The target is ribosome-binding factor A from the Parcubacteria group.

Target sequence: MNDSRRQNKVAEAIAHQAGEFLVRYVRGGGALITVTHADIAPDLKQVTIFVSVLPKTLEEKTLKALKRLRTDFHDYLKAKTVLRNVPTVDFAIDLGEHNRQRIDELTRKDITRGDSYTRKP

Starting nanobody (VHH) binder, numbered sequentially along the chain: DVQLVESGGGLVQPGGSLRLSCAASGRTLSRYTVGWFRQAPGKAREFVVAIRGDGSTADAVSLEGRFTISRDNAKNTVYLQINSLRPEDTAVYYCASTGGREAVIVVLPRGFDYWGQGTLVTVSS

Predicted starting complex, target first:
Amino acid sequence: MNDSRRQNKVAEAIAHQAGEFLVRYVRGGGALITVTHADIAPDLKQVTIFVSVLPKTLEEKTLKALKRLRTDFHDYLKAKTVLRNVPTVDFAIDLGEHNRQRIDELTRKDITRGDSYTRKP
Amino acid sequence: DVQLVESGGGLVQPGGSLRLSCAASGRTLSRYTVGWFRQAPGKAREFVVAIRGDGSTADAVSLEGRFTISRDNAKNTVYLQINSLRPEDTAVYYCASTGGREAVIVVLPRGFDYWGQGTLVTVSS
Repeated sequence: MNDSRRQNKVAEAIAHQAGEFLVRYVRGGGALITVTHADIAPDLKQVTIFVSVLPKTLEEKTLKALKRLRTDFHDYLKAKTVLRNVPTVDFAIDLGEHNRQRIDELTRKDITRGDSYTRKP
Repeated sequence: DVQLVESGGGLVQPGGSLRLSCAASGRTLSRYTVGWFRQAPGKAREFVVAIRGDGSTADAVSLEGRFTISRDNAKNTVYLQINSLRPEDTAVYYCASTGGREAVIVVLPRGFDYWGQGTLVTVSS
């Protein structure tokens, strides 16, 4: 198994555990939190858990709450996985959803007469 | 400064009920998330139940609904009703409050900023 495949498998396992961790320890009345993926460094020493939060107005407060849990999630990973060295954990907002939504807004402006506006990279 | 004072602990027989109180000063509790935690000797502090500013609640599933939180805004007080008490419910019970308005309830001690001194509940034959 090459290093890229190993990294992907570890990242997927950690993202799954993050989803279960958040369901167990973060109860949302006002915010819906979804783990979208995890990125692990090539040396496997650092991992970032990416989440989307709805509504977007609650993103900052929710992310702040999640960052307080980095140590607790690290300990959770120690208990739930066979990793000899559990990576250092951080949380971040999945900017891919932000970018997709912004593109949708801009594209909507261009639909007026069916004329092609196809100057996309 | 925010101060939280628990009261109502004591000795209770199995199957009994007990109501704990958490009175606050220095802040209006109804604007924040307030939770109850407990700690048995030699164990980690664990989540029992919490109430958010909007009145919604969350409880530990393992406690089977025996623990109910309520709030009296006029008295700036939060209550914990404990029913069908069991010997394993013996613990020091702590009231805790968040430091700001929270979008979610973190059901771990690190999610709360202010803590009371605790009140002892003993369940014995």

All structures and outcomes described here are computational predictions, untested by experiment.

The first mutant has glycine in place of Asp113, a binder CDR3 residue that forms a salt bridge with target Arg68. Predicted affinity falls sharply relative to the starting design, which remains the current lead. No reliable binding mode emerges, suggesting that the charge pair helps anchor the loop.

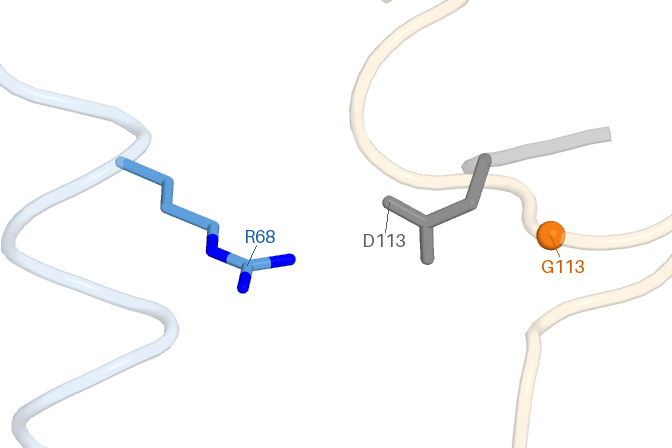
Glycine in place of Asp113 beside target Arg68, with the old side chain gray, the new residue orange and the target blue. Throughout, dashed lines are the polar contacts of just the one model drawn; the text goes by what most predictions agree on, which may be fewer bonds.

The next mutant has serine in place of Ala103, a CDR3 residue resting against target Leu58. It should bind about as well as the current lead and is not adopted. Serine keeps that contact, hydrogen-bonds to target Thr62 and pairs its backbone with that of target Gly30. The new bonds may only repay the cost of removing water from polar groups.

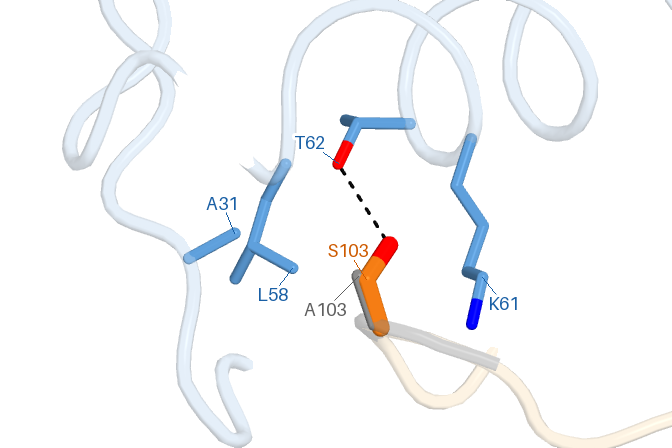
Serine in place of Ala103, with target Ala31, Leu58, Lys61 and Thr62.

Aspartate in place of Gly111 alters a CDR3 position that only grazes target Arg68. This mutant is predicted to lose much of its affinity. Despite the nearby positive charge, it cannot be placed on the target with confidence, perhaps because the loop needs the small size or backbone freedom of glycine.

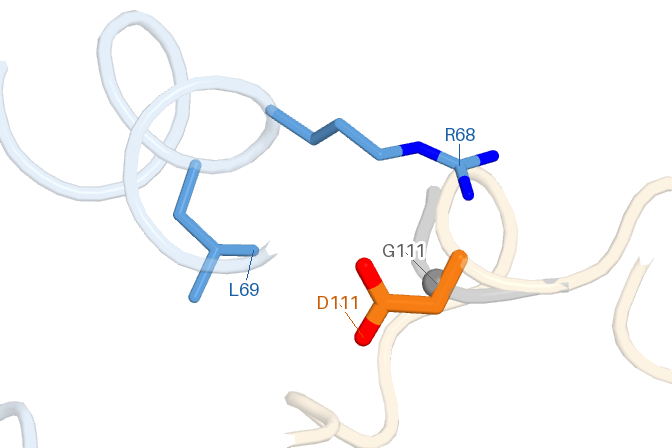
Aspartate in place of Gly111, overlaid on the current lead's pose, with target Arg68 and Leu69.

A double CDR3 mutant has methionine in place of Val106 and aspartate in place of Arg110. The valine contacts target Leu69, while the arginine lies against target Thr71, forms a salt bridge with target Asp72 and makes a backbone hydrogen bond to target Arg68. Together, the substitutions are a predicted setback for binding. The binder docks differently, with Met106 forming a backbone hydrogen bond to target Tyr25 and Asp110 a salt bridge to target Arg68. The charge reversal may encourage this shift, but the two effects cannot be separated.

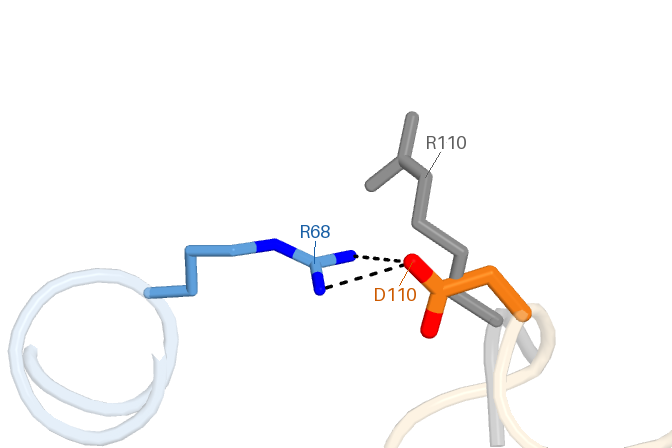
Aspartate in place of Arg110 beside target Arg68, with the earlier binder overlaid on the new pose.

In CDR2, leucine in place of Arg52 changes a residue that leans on target Gly29. In predicted binding, the mutant is essentially no different from the current lead, which is retained. Leucine makes only marginal contact with that glycine, so neither the arginine's charge nor its closer fit seems to contribute much.

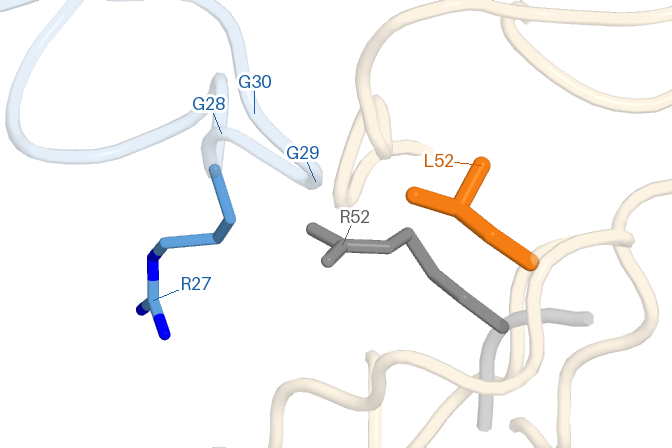
Leucine in place of Arg52, with target Arg27, Gly28, Gly29 and Gly30.

Proline in place of Leu108 affects a CDR3 side chain nestled against the target's helical residues Phe21, Tyr25 and Asp72. Predicted affinity drops steeply, and no dependable complex is obtained. Proline probably gives up hydrophobic contact with the aromatic rings and may also distort the adjoining backbone.

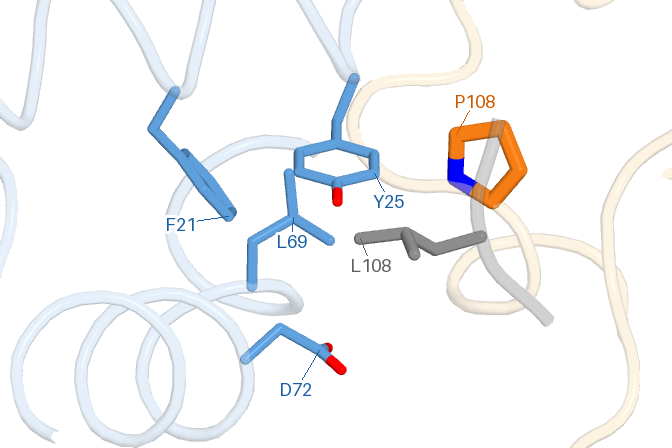
Proline in place of Leu108, overlaid on the current lead's pose, with target Phe21, Tyr25, Leu69 and Asp72.

Aspartate in place of Leu108 changes the residue facing the same target patch. This mutant should bind far less tightly than the current lead. Its placement is also uncertain, plausibly because a carboxylate is costly to bury beside aromatic rings and target Asp72. Both substitutions point to a need for nonpolar bulk here.

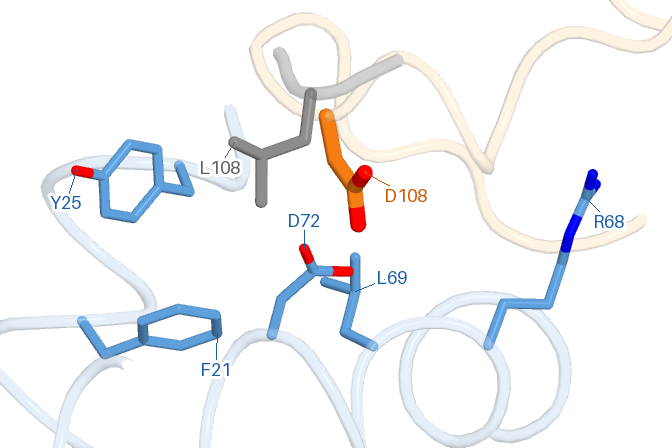
Aspartate in place of Leu108, overlaid on the current lead's pose, with target Phe21, Tyr25, Arg68, Leu69 and Asp72.

Glycine in place of Ala103 removes the methyl group from the binder residue touching target Leu58. The mutant loses affinity in the prediction. The leucine contact disappears, leaving only a faint touch on target Gly29. Since serine is tolerated, a small side chain appears useful for packing or for steadying the loop.

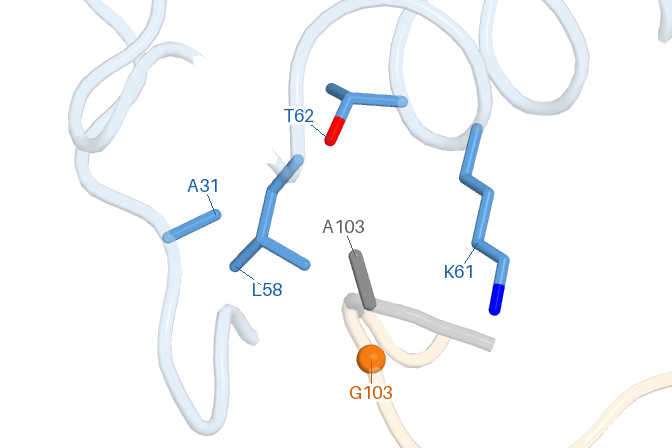
Glycine in place of Ala103, with target Ala31, Leu58, Lys61 and Thr62.

Tyrosine in place of Arg52 revisits the CDR2 contact with target Gly29. The substitution is a major setback for computed binding, and no convincing docked arrangement is found. Given that leucine is accepted, the likelier cause is a poor fit of the rigid ring rather than the lost charge.

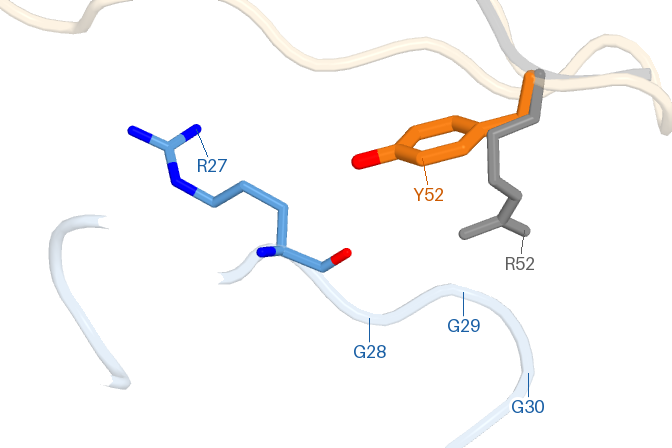
Tyrosine in place of Arg52, overlaid on the current lead's pose, with target Arg27, Gly28, Gly29 and Gly30.

Arginine in place of Asp113 reverses the charge of the binder's salt-bridge partner for target Arg68. The mutant is predicted to be a much weaker binder than the current lead and has no well-defined bound position. Repulsion may contribute, although the glycine result suggests that losing the carboxylate is damaging enough.

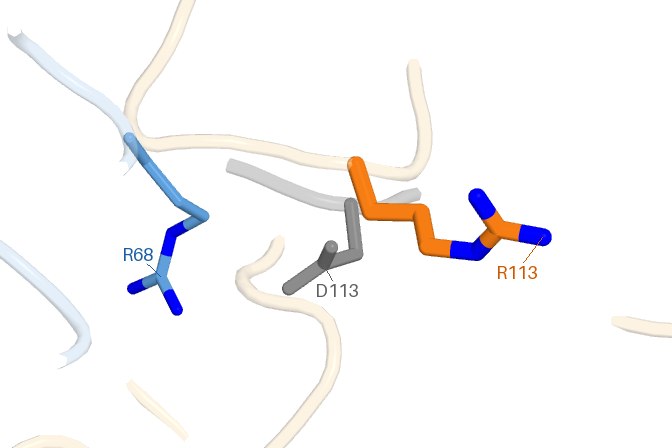
Arginine in place of Asp113, with target Arg68.

Tyrosine in place of Ile105 changes a CDR3 residue that lies against target Arg27 and shares a backbone-to-backbone hydrogen bond with it. Predicted affinity goes down markedly, and the complex is no longer modelled with confidence. The β-branched isoleucine may favor the extended backbone needed for pairing, or the ring may simply be too large.

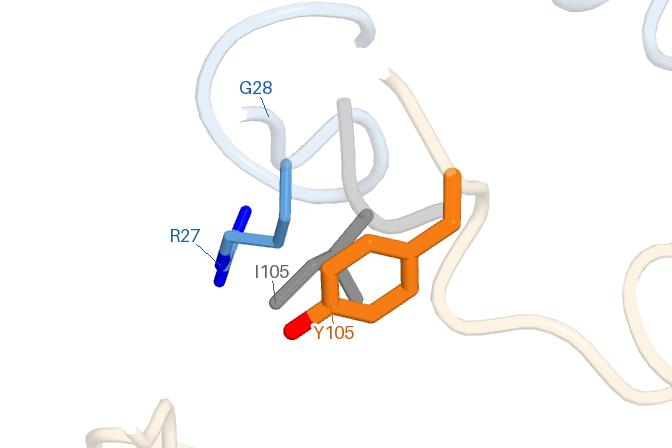
Tyrosine in place of Ile105, with target Arg27 and Gly28.

Leucine in place of Val107 lengthens a CDR3 residue that contacts target Tyr25 and Arg27 and pairs with the tyrosine's backbone. The mutant should bind more tightly than the current lead, and it takes over that role. Leucine preserves these interactions, while binder Leu108 gains contact with target Leu69 and binder Asp59 loses a backbone hydrogen bond to target Arg27. The longer side chain may seat the loop more snugly on the hydrophobic surface.

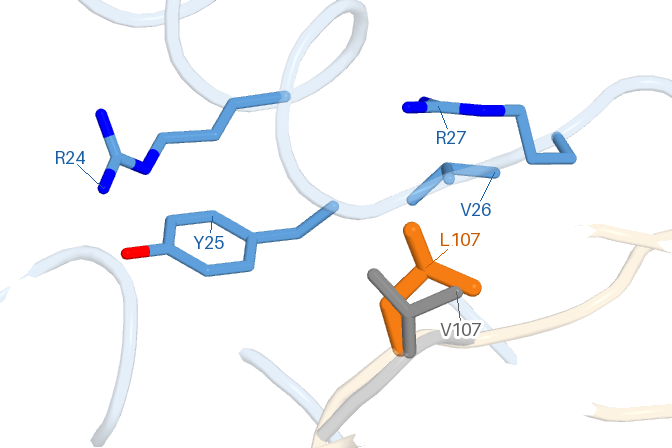
Leucine in place of Val107, with target Arg24, Tyr25, Val26 and Arg27.

On this background, glutamate in place of Arg101 reverses a CDR3 charge at the fringe of contact with target Lys61. The mutant gains predicted affinity and becomes the current lead. The contact remains marginal and does not explain the gain, though replacing repulsion with longer-range attraction to the lysine could.

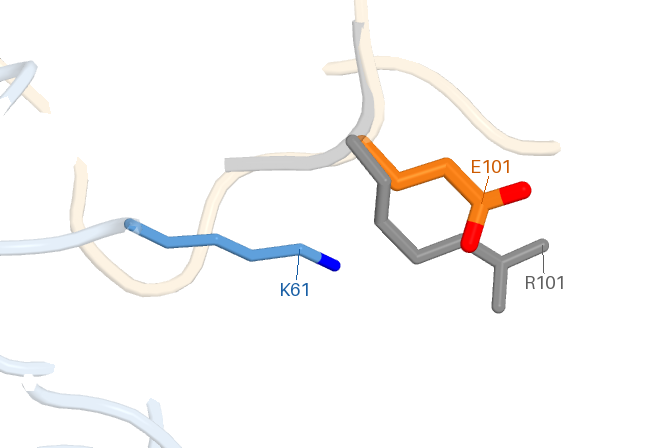
Glutamate in place of Arg101, with target Lys61.

Aspartate in place of Ala58 adds a charge where CDR2 meets target Arg27. Introduced into this binder, it is a large setback for predicted binding. The aspartate keeps the contact and even forms a salt bridge with the arginine, so the contacts alone do not account for the loss. Desolvating the carboxylate may cost more than the ion pair returns.

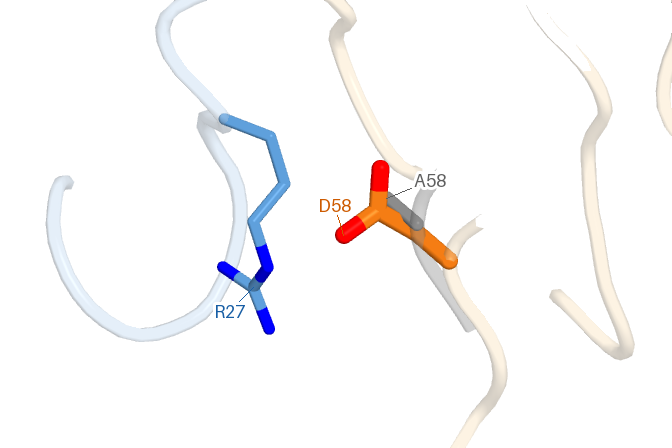
Aspartate in place of Ala58, with target Arg27.

Another CDR3 mutant combines leucine in place of Val106, which touches target Leu69, with tyrosine in place of Phe112, which only brushes target Arg68. It is predicted to be a stronger binder than the current lead, and both substitutions are carried forward. Binder Leu106 reaches target Val26 and Ala65 as well as Leu69, whereas binder Tyr112 stays peripheral. Fuller hydrophobic packing is a plausible explanation, but neither substitution is tested alone.

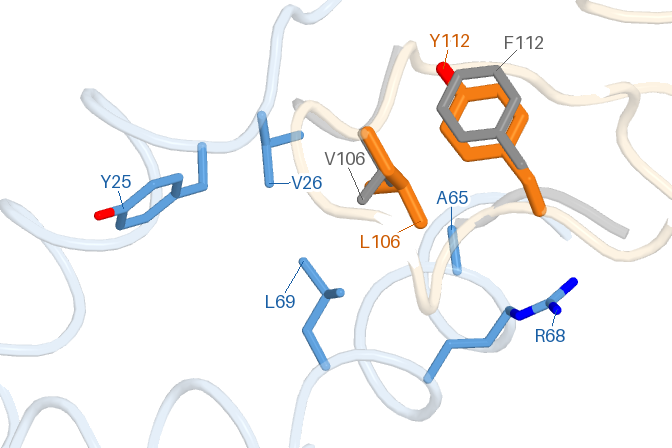
Leucine in place of Val106 and tyrosine in place of Phe112, with target Tyr25, Val26, Ala65, Arg68 and Leu69.

Alanine in place of Gly111 and leucine in place of Tyr112 together change neighboring binder residues that scarcely reach target Arg68. Predicted affinity goes down substantially. Target Arg68 gains a backbone hydrogen bond with binder Ala111 and a salt bridge with binder Glu102, and still hardly meets binder residue 112. Binder Arg110 loses its backbone hydrogen bond to that arginine and gains a salt bridge to target Asp75, while binder Ala103 leaves target Leu58. These scattered changes suggest an unfavorable loop rearrangement, to which either substitution could contribute.

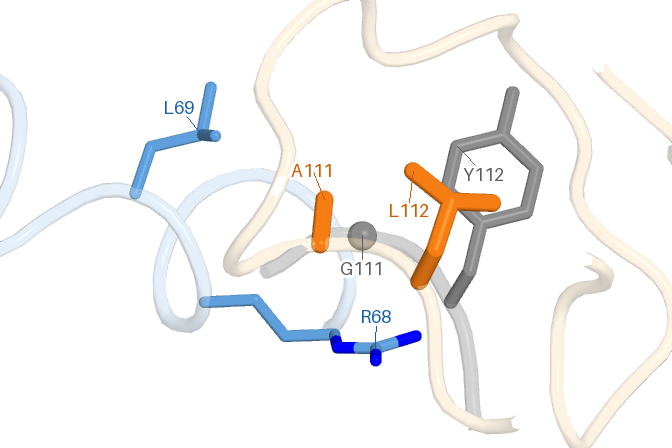
Alanine in place of Gly111 and leucine in place of Tyr112, with target Arg68 and Leu69.

Asparagine in place of Gly111 changes only the binder glycine that skirts target Arg68. The mutant should bind much less tightly than the current lead. It adopts a different pose, in which the asparagine has no persistent target contact. Every mutant lacking this glycine fares badly, consistent with a role in shaping CDR3.

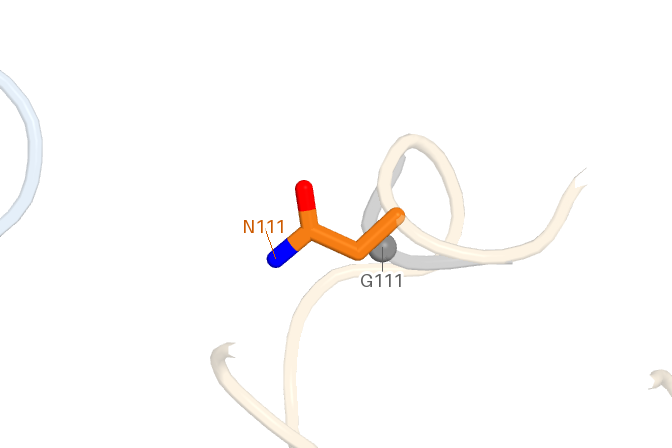
Asparagine in place of Gly111, with the earlier binder overlaid on the new pose and no target residue near enough to draw.

Valine in place of Arg110 shortens the binder residue that contacts target Thr71, ion-pairs with target Asp72 and makes a backbone hydrogen bond to target Arg68. The mutant is expected to keep roughly the same affinity, and the current lead stands. Valine retains the hydrogen bond and rests against target Arg68, while binder Leu108 loses contact with target Leu69. The salt bridge thus appears dispensable, possibly because the new packing compensates.

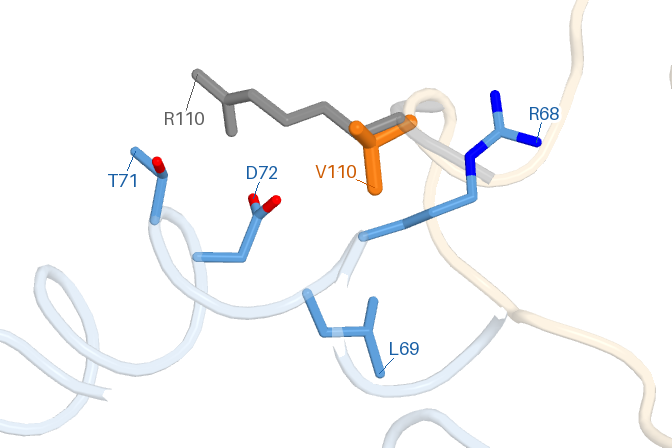
Valine in place of Arg110, with target Arg68, Leu69, Thr71 and Asp72.

The best design overall carries glutamate in place of Arg101, leucine in place of both Val106 and Val107, and tyrosine in place of Phe112. It is predicted to bind far better than the starting design, with a confidently modelled interface.

Final sequence: DVQLVESGGGLVQPGGSLRLSCAASGRTLSRYTVGWFRQAPGKAREFVVAIRGDGSTADAVSLEGRFTISRDNAKNTVYLQINSLRPEDTAVYYCASTGGEEAVILLLPRGYDYWGQGTLVTVSS

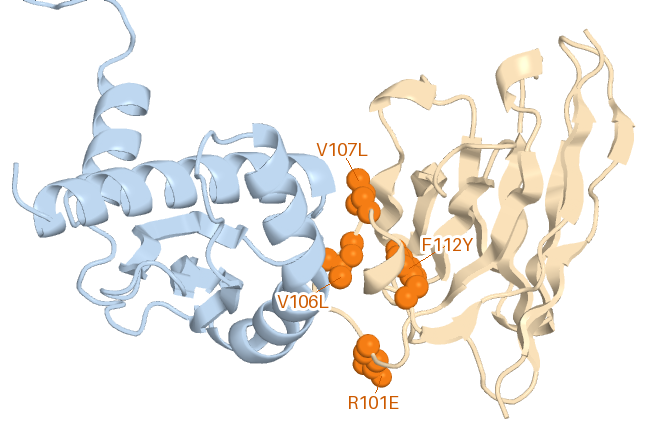
The final complex, with the target pale blue, the binder pale orange and side chains that differ from the start shown as orange spheres.

For this target, the predictions favor a binder whose CDR3 pairs its backbone with the target and presents aliphatic side chains. Binder positions 105 and 107 hydrogen-bond to the backbones of target Arg27 and Tyr25, respectively, and leucines at binder positions 106 to 108 cover target Phe21, Tyr25, Val26, Ala65 and Leu69. Around this core, the favored binder keeps Ile105, alanine or serine at 103 against target Leu58, glycine at 111 and aspartate at 113 opposite target Arg68. Glutamate is preferred to arginine at binder position 101, near target Lys61. There is some latitude at binder position 52, which accepts leucine, and at 110, which accepts valine.

The predictions disfavor a binder with proline or aspartate at 108, tyrosine at 52 or 105, glycine at 103, or a replacement for Gly111 or Asp113. They also disfavor aspartate at binder position 58, where an added salt bridge accompanies much weaker computed binding.